The target is a nucleotidyl transferase AbiEii/AbiGii toxin family protein from Burkholderiales.

Target sequence: MIKDPNVAGVELVASVLDSLMDELVLVGGCAVGLLITDMSRPPVRATGDIDLLTEVTPRSSYYEFCEELKLRGFVESDEVICRWKRGEIKLDVMTTDPQVLGFSNSWYEMAARQAERHLLPSGRSIRVISAPVFIATKLESFKSRGAGDYLHHDMEDIVTVLDGRPGICEEVRLAPLELREYVADEFEAISLDQTFDDRLDWLLGGESHRKPIVLDRLRKIIDM

Starting minibinder sequence: KEEIIEDYRQYLRDKGFSDEEFEDLYRKFQEKQADYSDDIGAISDKEFDFLLKRQVHRVIRHAQ

This is the structural model for those sequences.
Amino acid sequence: MIKDPNVAGVELVASVLDSLMDELVLVGGCAVGLLITDMSRPPVRATGDIDLLTEVTPRSSYYEFCEELKLRGFVESDEVICRWKRGEIKLDVMTTDPQVLGFSNSWYEMAARQAERHLLPSGRSIRVISAPVFIATKLESFKSRGAGDYLHHDMEDIVTVLDGRPGICEEVRLAPLELREYVADEFEAISLDQTFDDRLDWLLGGESHRKPIVLDRLRKIIDM
Amino acid sequence: KEEIIEDYRQYLRDKGFSDEEFEDLYRKFQEKQADYSDDIGAISDKEFDFLLKRQVHRVIRHAQ
Repeated sequence: MIKDPNVAGVELVASVLDSLMDELVLVGGCAVGLLITDMSRPPVRATGDIDLLTEVTPRSSYYEFCEELKLRGFVESDEVICRWKRGEIKLDVMTTDPQVLGFSNSWYEMAARQAERHLLPSGRSIRVISAPVFIATKLESFKSRGAGDYLHHDMEDIVTVLDGRPGICEEVRLAPLELREYVADEFEAISLDQTFDDRLDWLLGGESHRKPIVLDRLRKIIDM
Repeated sequence: KEEIIEDYRQYLRDKGFSDEEFEDLYRKFQEKQADYSDDIGAISDKEFDFLLKRQVHRVIRHAQ
């Protein structure tokens, strides 16, 4: 496993949720380290939140899960209905159905369908978003909440996966057509943006020698 | 698929490419798809359109 400062928090959440974890998918920034297959890569960035996805149908299942969180010591956020705190843990529980929370990501249904089991250092097995779907969820976030800002963590996470996962090009090629089309179109727009090239060195943490590798993988996904 | 091919041929004409340049692109596209599939005719029109679009976009990008 790549060095990942987020694993301790993920382990704690998985331990507290126990069997409930089987109903959830790890998404977002805390998934990045689990998606890296090149063990030569540096430690992944620390993130403040742990993001879990539930398949809500019906809505009562989401509220039942919320009650289980309270019983396990999580406290609801006053500001965001999906956000919970327990000690130092910040947990966001998202749903595939935008009618439950008033928002969602267009790719979350596919994320749930294509979730993959990953073994944590503790020996616990959890469900994690697949790398192609992770890229799609981050591209959507990059354009929306990130406002197209290449210094936003969404783009940094995408670049980290492109750099750290040699198999990503083939995985995207074998993904469902709608995902391939979205990722190829978005990566093409990014590749034509001079600002992206100017920022890529920073996104790679100053490892300039990795730029040609990331750009080649990007190109292969665009031109598949 | 014939309609898709003619649409991209016209699109490249509108961008200033010759019919010979399109035929070269299409031949390379066919060669590439043969490497990945036993039967290019078996893919859906939607997937065919997508794959051909990627090659058309590549040629346009390299001309700029």

Nothing here is measured in the lab: every structure and every outcome is a computer prediction.

The first variant is Y36->F + I60->K. In the binder's second helix, Y36 rests against the target's R173, while I60, in the third helix, has no lasting contact with the target. The pair is predicted to impair binding. F36 still lies against R173 and K60 finds no partner, so the contacts do not explain the loss. Either the missing hydroxyl or the new charge could be responsible.

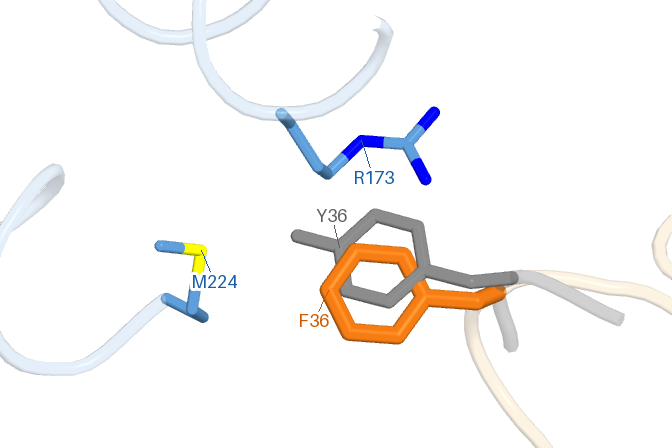
Y36->F near target residues R173 and M224, with the old side chain in gray, the new one in orange and the target's residues in blue. Here and below, any dashes link polar atoms that lie close in one sampled model; the text goes by what most predictions agree on, which may be fewer bonds.

E47->G removes a third-helix side chain that leans on the target's L177. This variant is predicted to bind much more weakly than the starting design. It cannot be placed reliably on the target, so there are no new contacts to read. Glycine offers nothing for L177 to lie against and tends to loosen helices, and both effects may contribute.

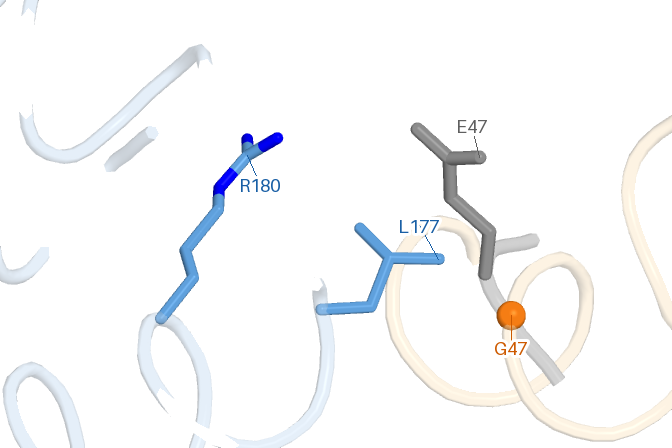
E47->G, with target residues L177 and R180.

A42->D puts a negative charge on a binder loop, where the alanine does not engage the target. The mutation is predicted to be tolerated, with no gain, and is not kept. The aspartate also stays clear of the target, which probably explains why it matters so little.

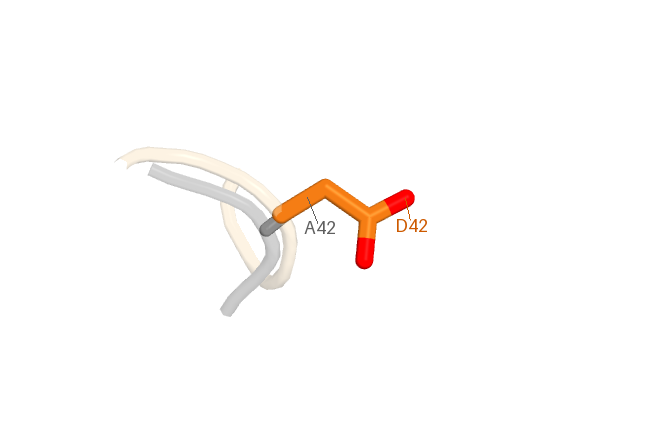
A42->D, with no target residue close enough to be drawn.

Y36->E exchanges the aromatic ring beside the target's R173 for an acid. Predicted binding is about the same, and the tyrosine stays. Although glutamate could in principle pair with arginine, E36 only grazes the target's M224. The ring therefore seems dispensable, which casts some suspicion on I60->K in the first variant without proving it the cause.

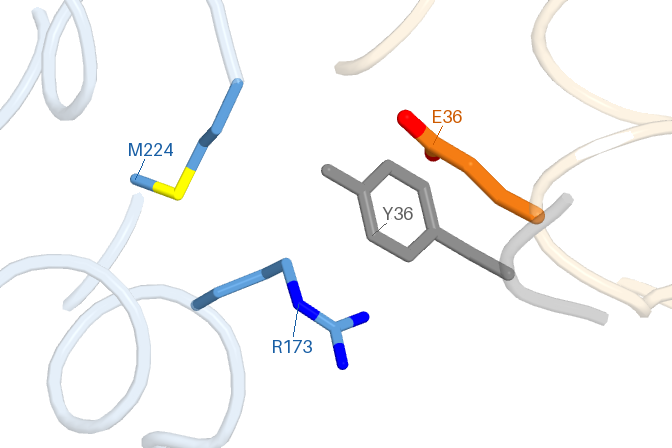
Y36->E, with target residues R173 and M224.

E47->W puts the largest side chain in place of the glutamate that touches the target's L177. It is predicted to be severely damaging, and no trustworthy arrangement of the complex emerges. Since both glycine and tryptophan fare badly here, the position probably needs something they both lack, such as glutamate's charge or its intermediate size.

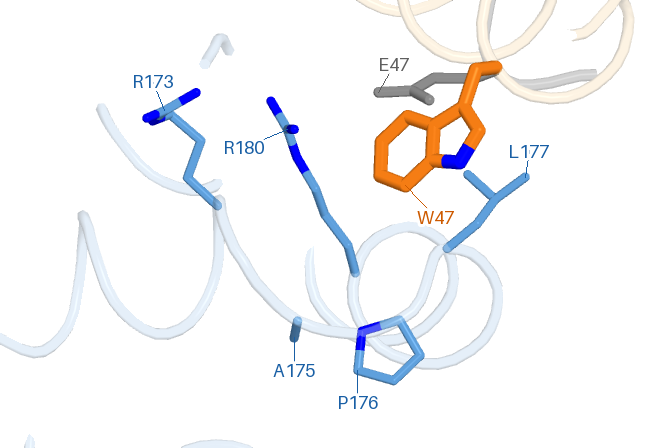
E47->W among target residues R173, A175, P176, L177 and R180.

H57->K + R58->A alters two neighbors in the third helix. H57 lies against the target's E188 and hydrogen-bonds to it, and R58 rests on the target's D223. Together the mutations are predicted to impair binding greatly. The binder's position becomes uncertain, perhaps because its hold on two acidic residues is disturbed at once, but this variant cannot tell us which change matters more.

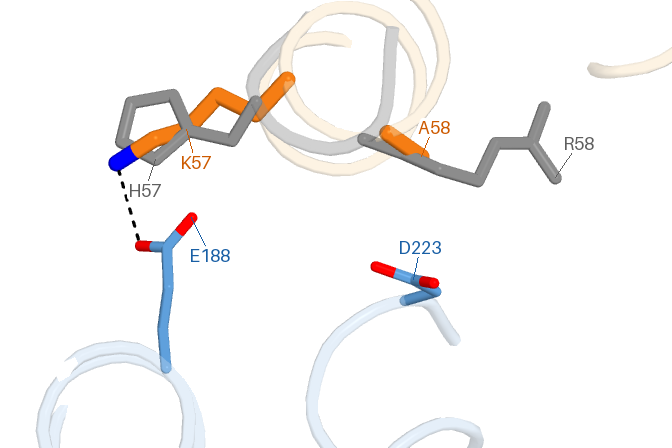
H57->K + R58->A, with target residues E188 and D223.

F50->P + R61->L also falls in the third helix. The F50 ring nestles among the target's L177, R180, E181 and A184, while R61 forms salt bridges with the target's E188 and D223 and touches L192. The variant is predicted to bind far more weakly, with no dependable binding geometry. Both mutations are plausible causes: proline removes the ring and interrupts the helix's backbone hydrogen bonds, and leucine cannot pair with acids.

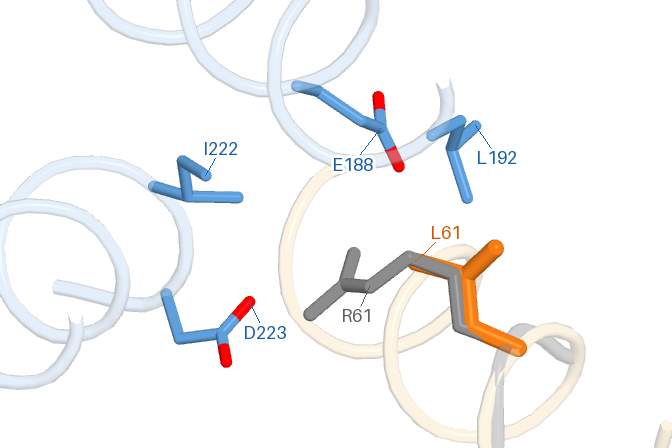
R61->L, overlaid on the earlier design's pose, with target residues E188, L192, I222 and D223.

K32->E + F50->D introduces two acids. K32, in the second helix, donates a hydrogen bond to the backbone of the target's D223, and F50 covers the target patch between L177 and A184. The combination is predicted to be highly damaging, and the binder has no clear place to sit. Glutamate cannot replace lysine as a donor, and aspartate would bring a charge to a largely nonpolar contact near the target's E181. Either might be enough.

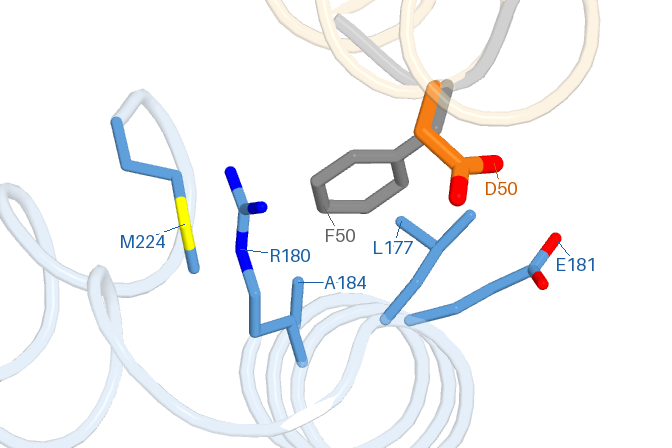
F50->D, overlaid on the earlier design's pose, with target residues L177, R180, E181, A184 and M224.

R58->K makes a conservative swap at the residue resting on the target's D223. It is predicted to be tolerated but brings no benefit, so the starting design remains the best so far. Lysine touches D223 as arginine does, suggesting that this contact has no special need for arginine's guanidinium group.

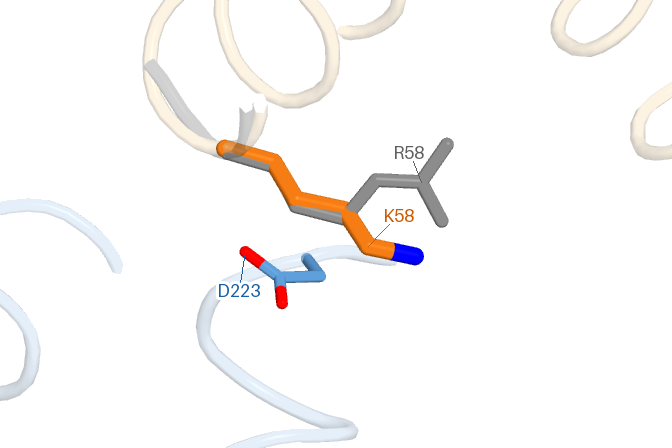
R58->K beside target residue D223.

H57->K + R58->K repeats that swap beside D223 and also replaces the histidine that hydrogen-bonds to the target's E188. This variant is predicted to bind more weakly. K58 keeps its contact and K57 forms a salt bridge with E188, but the binder's R61 loses E188 and L192 and settles near the target's positively charged R219. The binder's K53 also loses its bridge to the target's D185. Because R58->K alone is neutral, H57->K is the likely cause, possibly by competing with R61 for E188. A new salt bridge need not be a net gain.

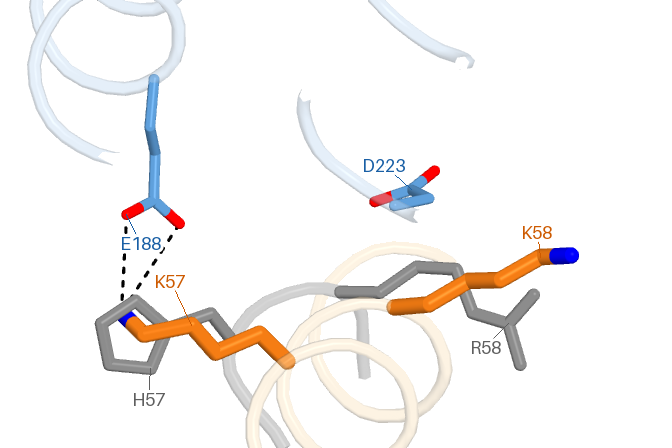
H57->K + R58->K, with target residues E188 and D223.

D38->V + R58->A replaces a binder loop aspartate that has no regular target partner and trims the arginine lying on the target's D223. The variant is predicted to bind much more tightly and becomes the best design so far, so both mutations are carried forward. V38 stays off the target, and A58 only brushes D223. Elsewhere, the binder's Q33 gains a hydrogen bond to the backbone of the target's M224, and the binder's L51 comes to rest against that methionine. Meanwhile K53 loses its bridge to D185, and the binder's Q55 loses a hydrogen bond to the D223 backbone.

A smaller residue at 58 may let the binder settle around M224, or valine may reshape the loop; neither mutation is tested alone. R58->A also appears in the damaging pair with H57->K, so its presence alone does not decide the outcome.

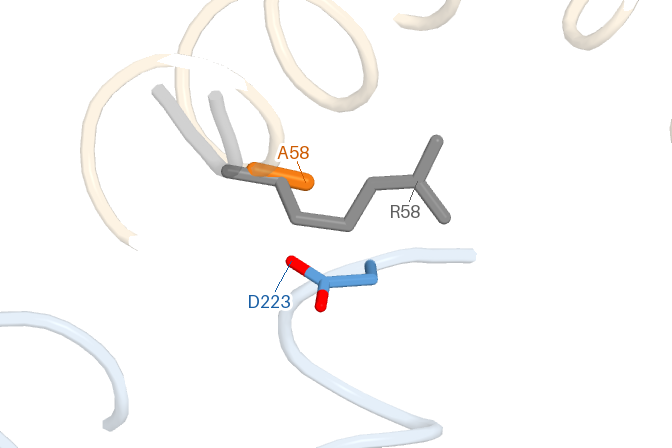
R58->A beside target residue D223.

E47->Q + F50->I is made on this new background. Here E47 touches the target's L177 and forms a salt bridge with R180, and F50 reaches the target's M224 as well as its earlier partners. The pair is predicted to impair binding severely, leaving no reliable model of the complex. The changes look mild, but glutamine gives up the charge that pairs with R180, and branched isoleucine probably cannot cover the same surface as a flat ring. Their shares of the loss cannot be separated.

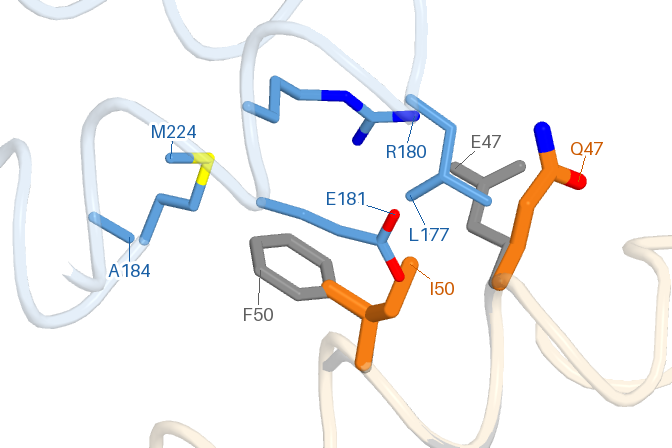
E47->Q + F50->I, overlaid on the earlier design's pose, with target residues L177, R180, E181, A184 and M224.

Q33->V replaces the second-helix glutamine that hydrogen-bonds to the backbone of the target's M224. This single mutation is predicted to be very damaging. Valine makes no lasting contact, E47 loses its bridge to R180, and F50 parts from M224. New salt bridges from the binder's K53 to the target's E181 and D185 do not compensate. The long, polar glutamine appears to act as a tether that helps keep other contacts aligned.

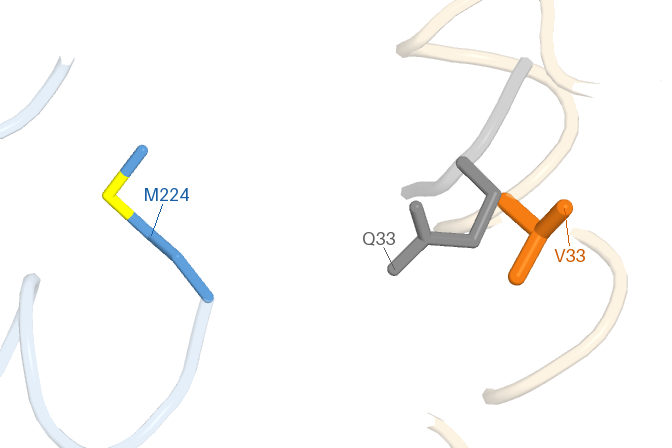
Q33->V beside target residue M224.

L51->Y + R61->K changes two third-helix residues. L51 lies against the target's M224, and R61 bridges to E188 and D223 while touching the like-charged R219. The variant is predicted to bind more weakly than the best design so far. Y51 keeps the M224 contact and adds a hydrogen bond to the target's R180, and Q33 gains one to R173. However, K61 only skims the target's E188, L192 and I222, and H57 no longer lies snugly against E188. The lost salt bridges may outweigh the added hydrogen bonds, though tyrosine's bulk could also play a part.

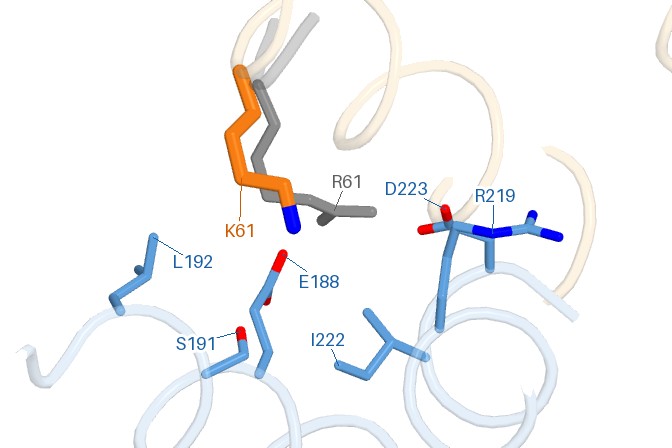
R61->K among target residues E188, S191, L192, R219, I222 and D223.

S37->G alters a binder loop residue that makes no consistent contact with the target. It is predicted to be advantageous and joins the best design so far. Glycine does not engage the target either, so the contacts offer no explanation. It can adopt backbone angles that other residues find difficult, which might ease the turn out of the second helix.

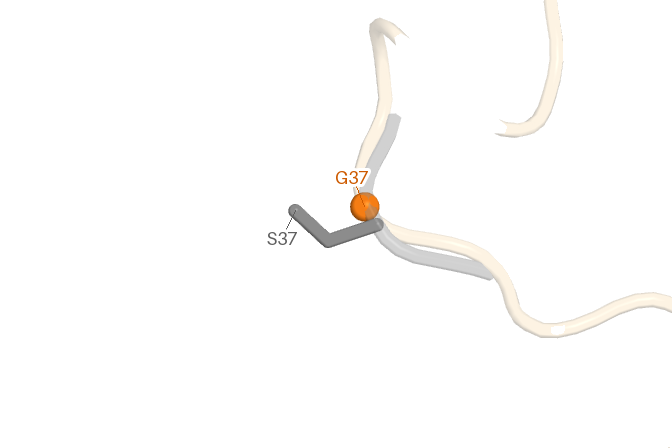
S37->G, with no target residue near enough to be shown.

K46->F + F50->L adds one ring to the third helix and removes another. K46 touches the target's L177, and F50 sits among L177, R180, E181, A184 and M224. The variant is predicted to bind far more weakly, and its placement on the target is unresolved. Leucine may be too small to fill the space at 50, or phenylalanine may fit poorly at 46.

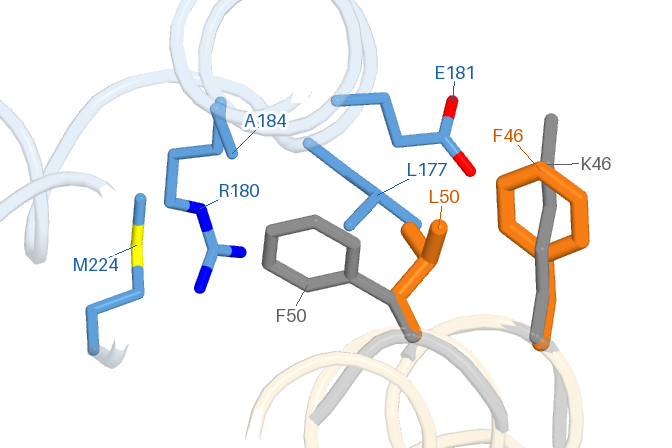
K46->F + F50->L, overlaid on the earlier design's pose, with target residues L177, R180, E181, A184 and M224.

D7->K + H62->D changes one residue in the binder's first helix and one near the end of its third, neither in sustained contact with the target. The pair is predicted to improve binding, and both mutations are kept. The new side chains also stay off the target, while R61 gives up E188 and L192 and lies against R219. These shifts do not account for the gain. An indirect effect on the binder's fold or charge distribution is possible, and neither mutation can be credited alone.

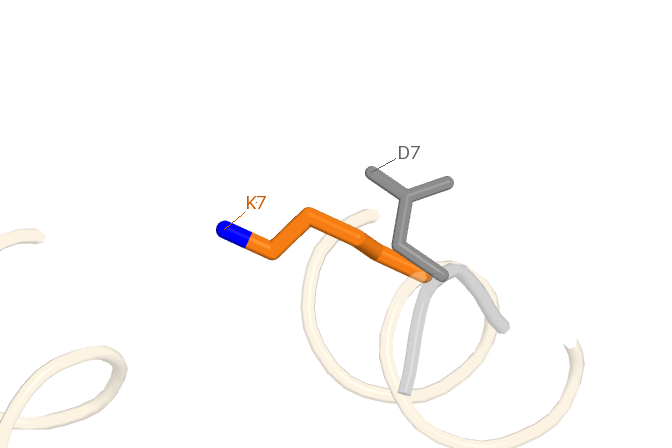
D7->K, with no target residue close enough to be drawn.

The best design overall carries D7->K + S37->G + D38->V + R58->A + H62->D. It is predicted to bind much more tightly than the starting design, and its interface is modelled with confidence.

Final minibinder sequence: KEEIIEKYRQYLRDKGFSDEEFEDLYRKFQEKQADYGVDIGAISDKEFDFLLKRQVHAVIRDAQ

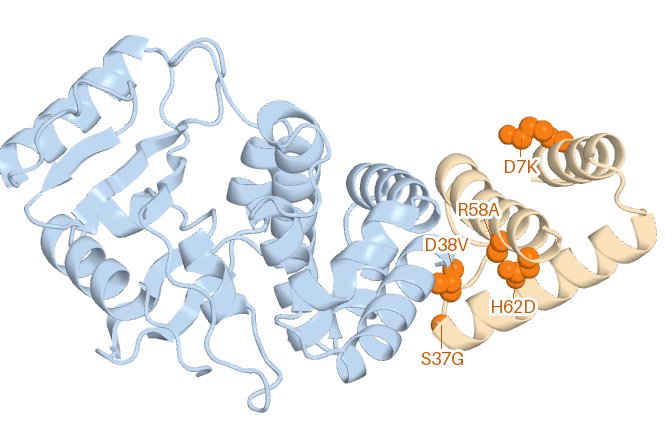
The whole final complex, with the target in pale blue, the binder in pale orange and the side chains that differ from the start as orange spheres.

Against this target, the predictions favor a helix that offers a nonpolar center flanked by charged and polar groups. At the center, the binder's F50 covers the target's L177, R180, E181, A184 and M224, with L51 also against M224 and K46 against L177. Every variant that replaces F50 is predicted to bind far more weakly, so phenylalanine is the safest choice, although each of those variants carries a second mutation. Position 47 favors glutamate, which pairs with the target's R180, over either glycine or tryptophan.

Farther along, the target's acidic surface is met by hydrogen-bond donors and long basic side chains. The binder's R54, which is never varied, bridges to D185 and E188 and bonds to the I222 backbone. H57 hydrogen-bonds to E188, and R61 pairs with D223. From the binder's second helix, K32 and Q33 hold the backbone of the target's D223 and M224, with the clearest evidence supporting a long polar residue at 33.

The predictions argue against proline or glycine in the middle of the binding helix, and against assuming that lysine can stand in for H57 or R61. They leave more freedom at binder positions 36, 42 and 58. The favored designs keep the central side chains intact and vary the rim of the interface, the loop after the second helix and positions that do not touch the target.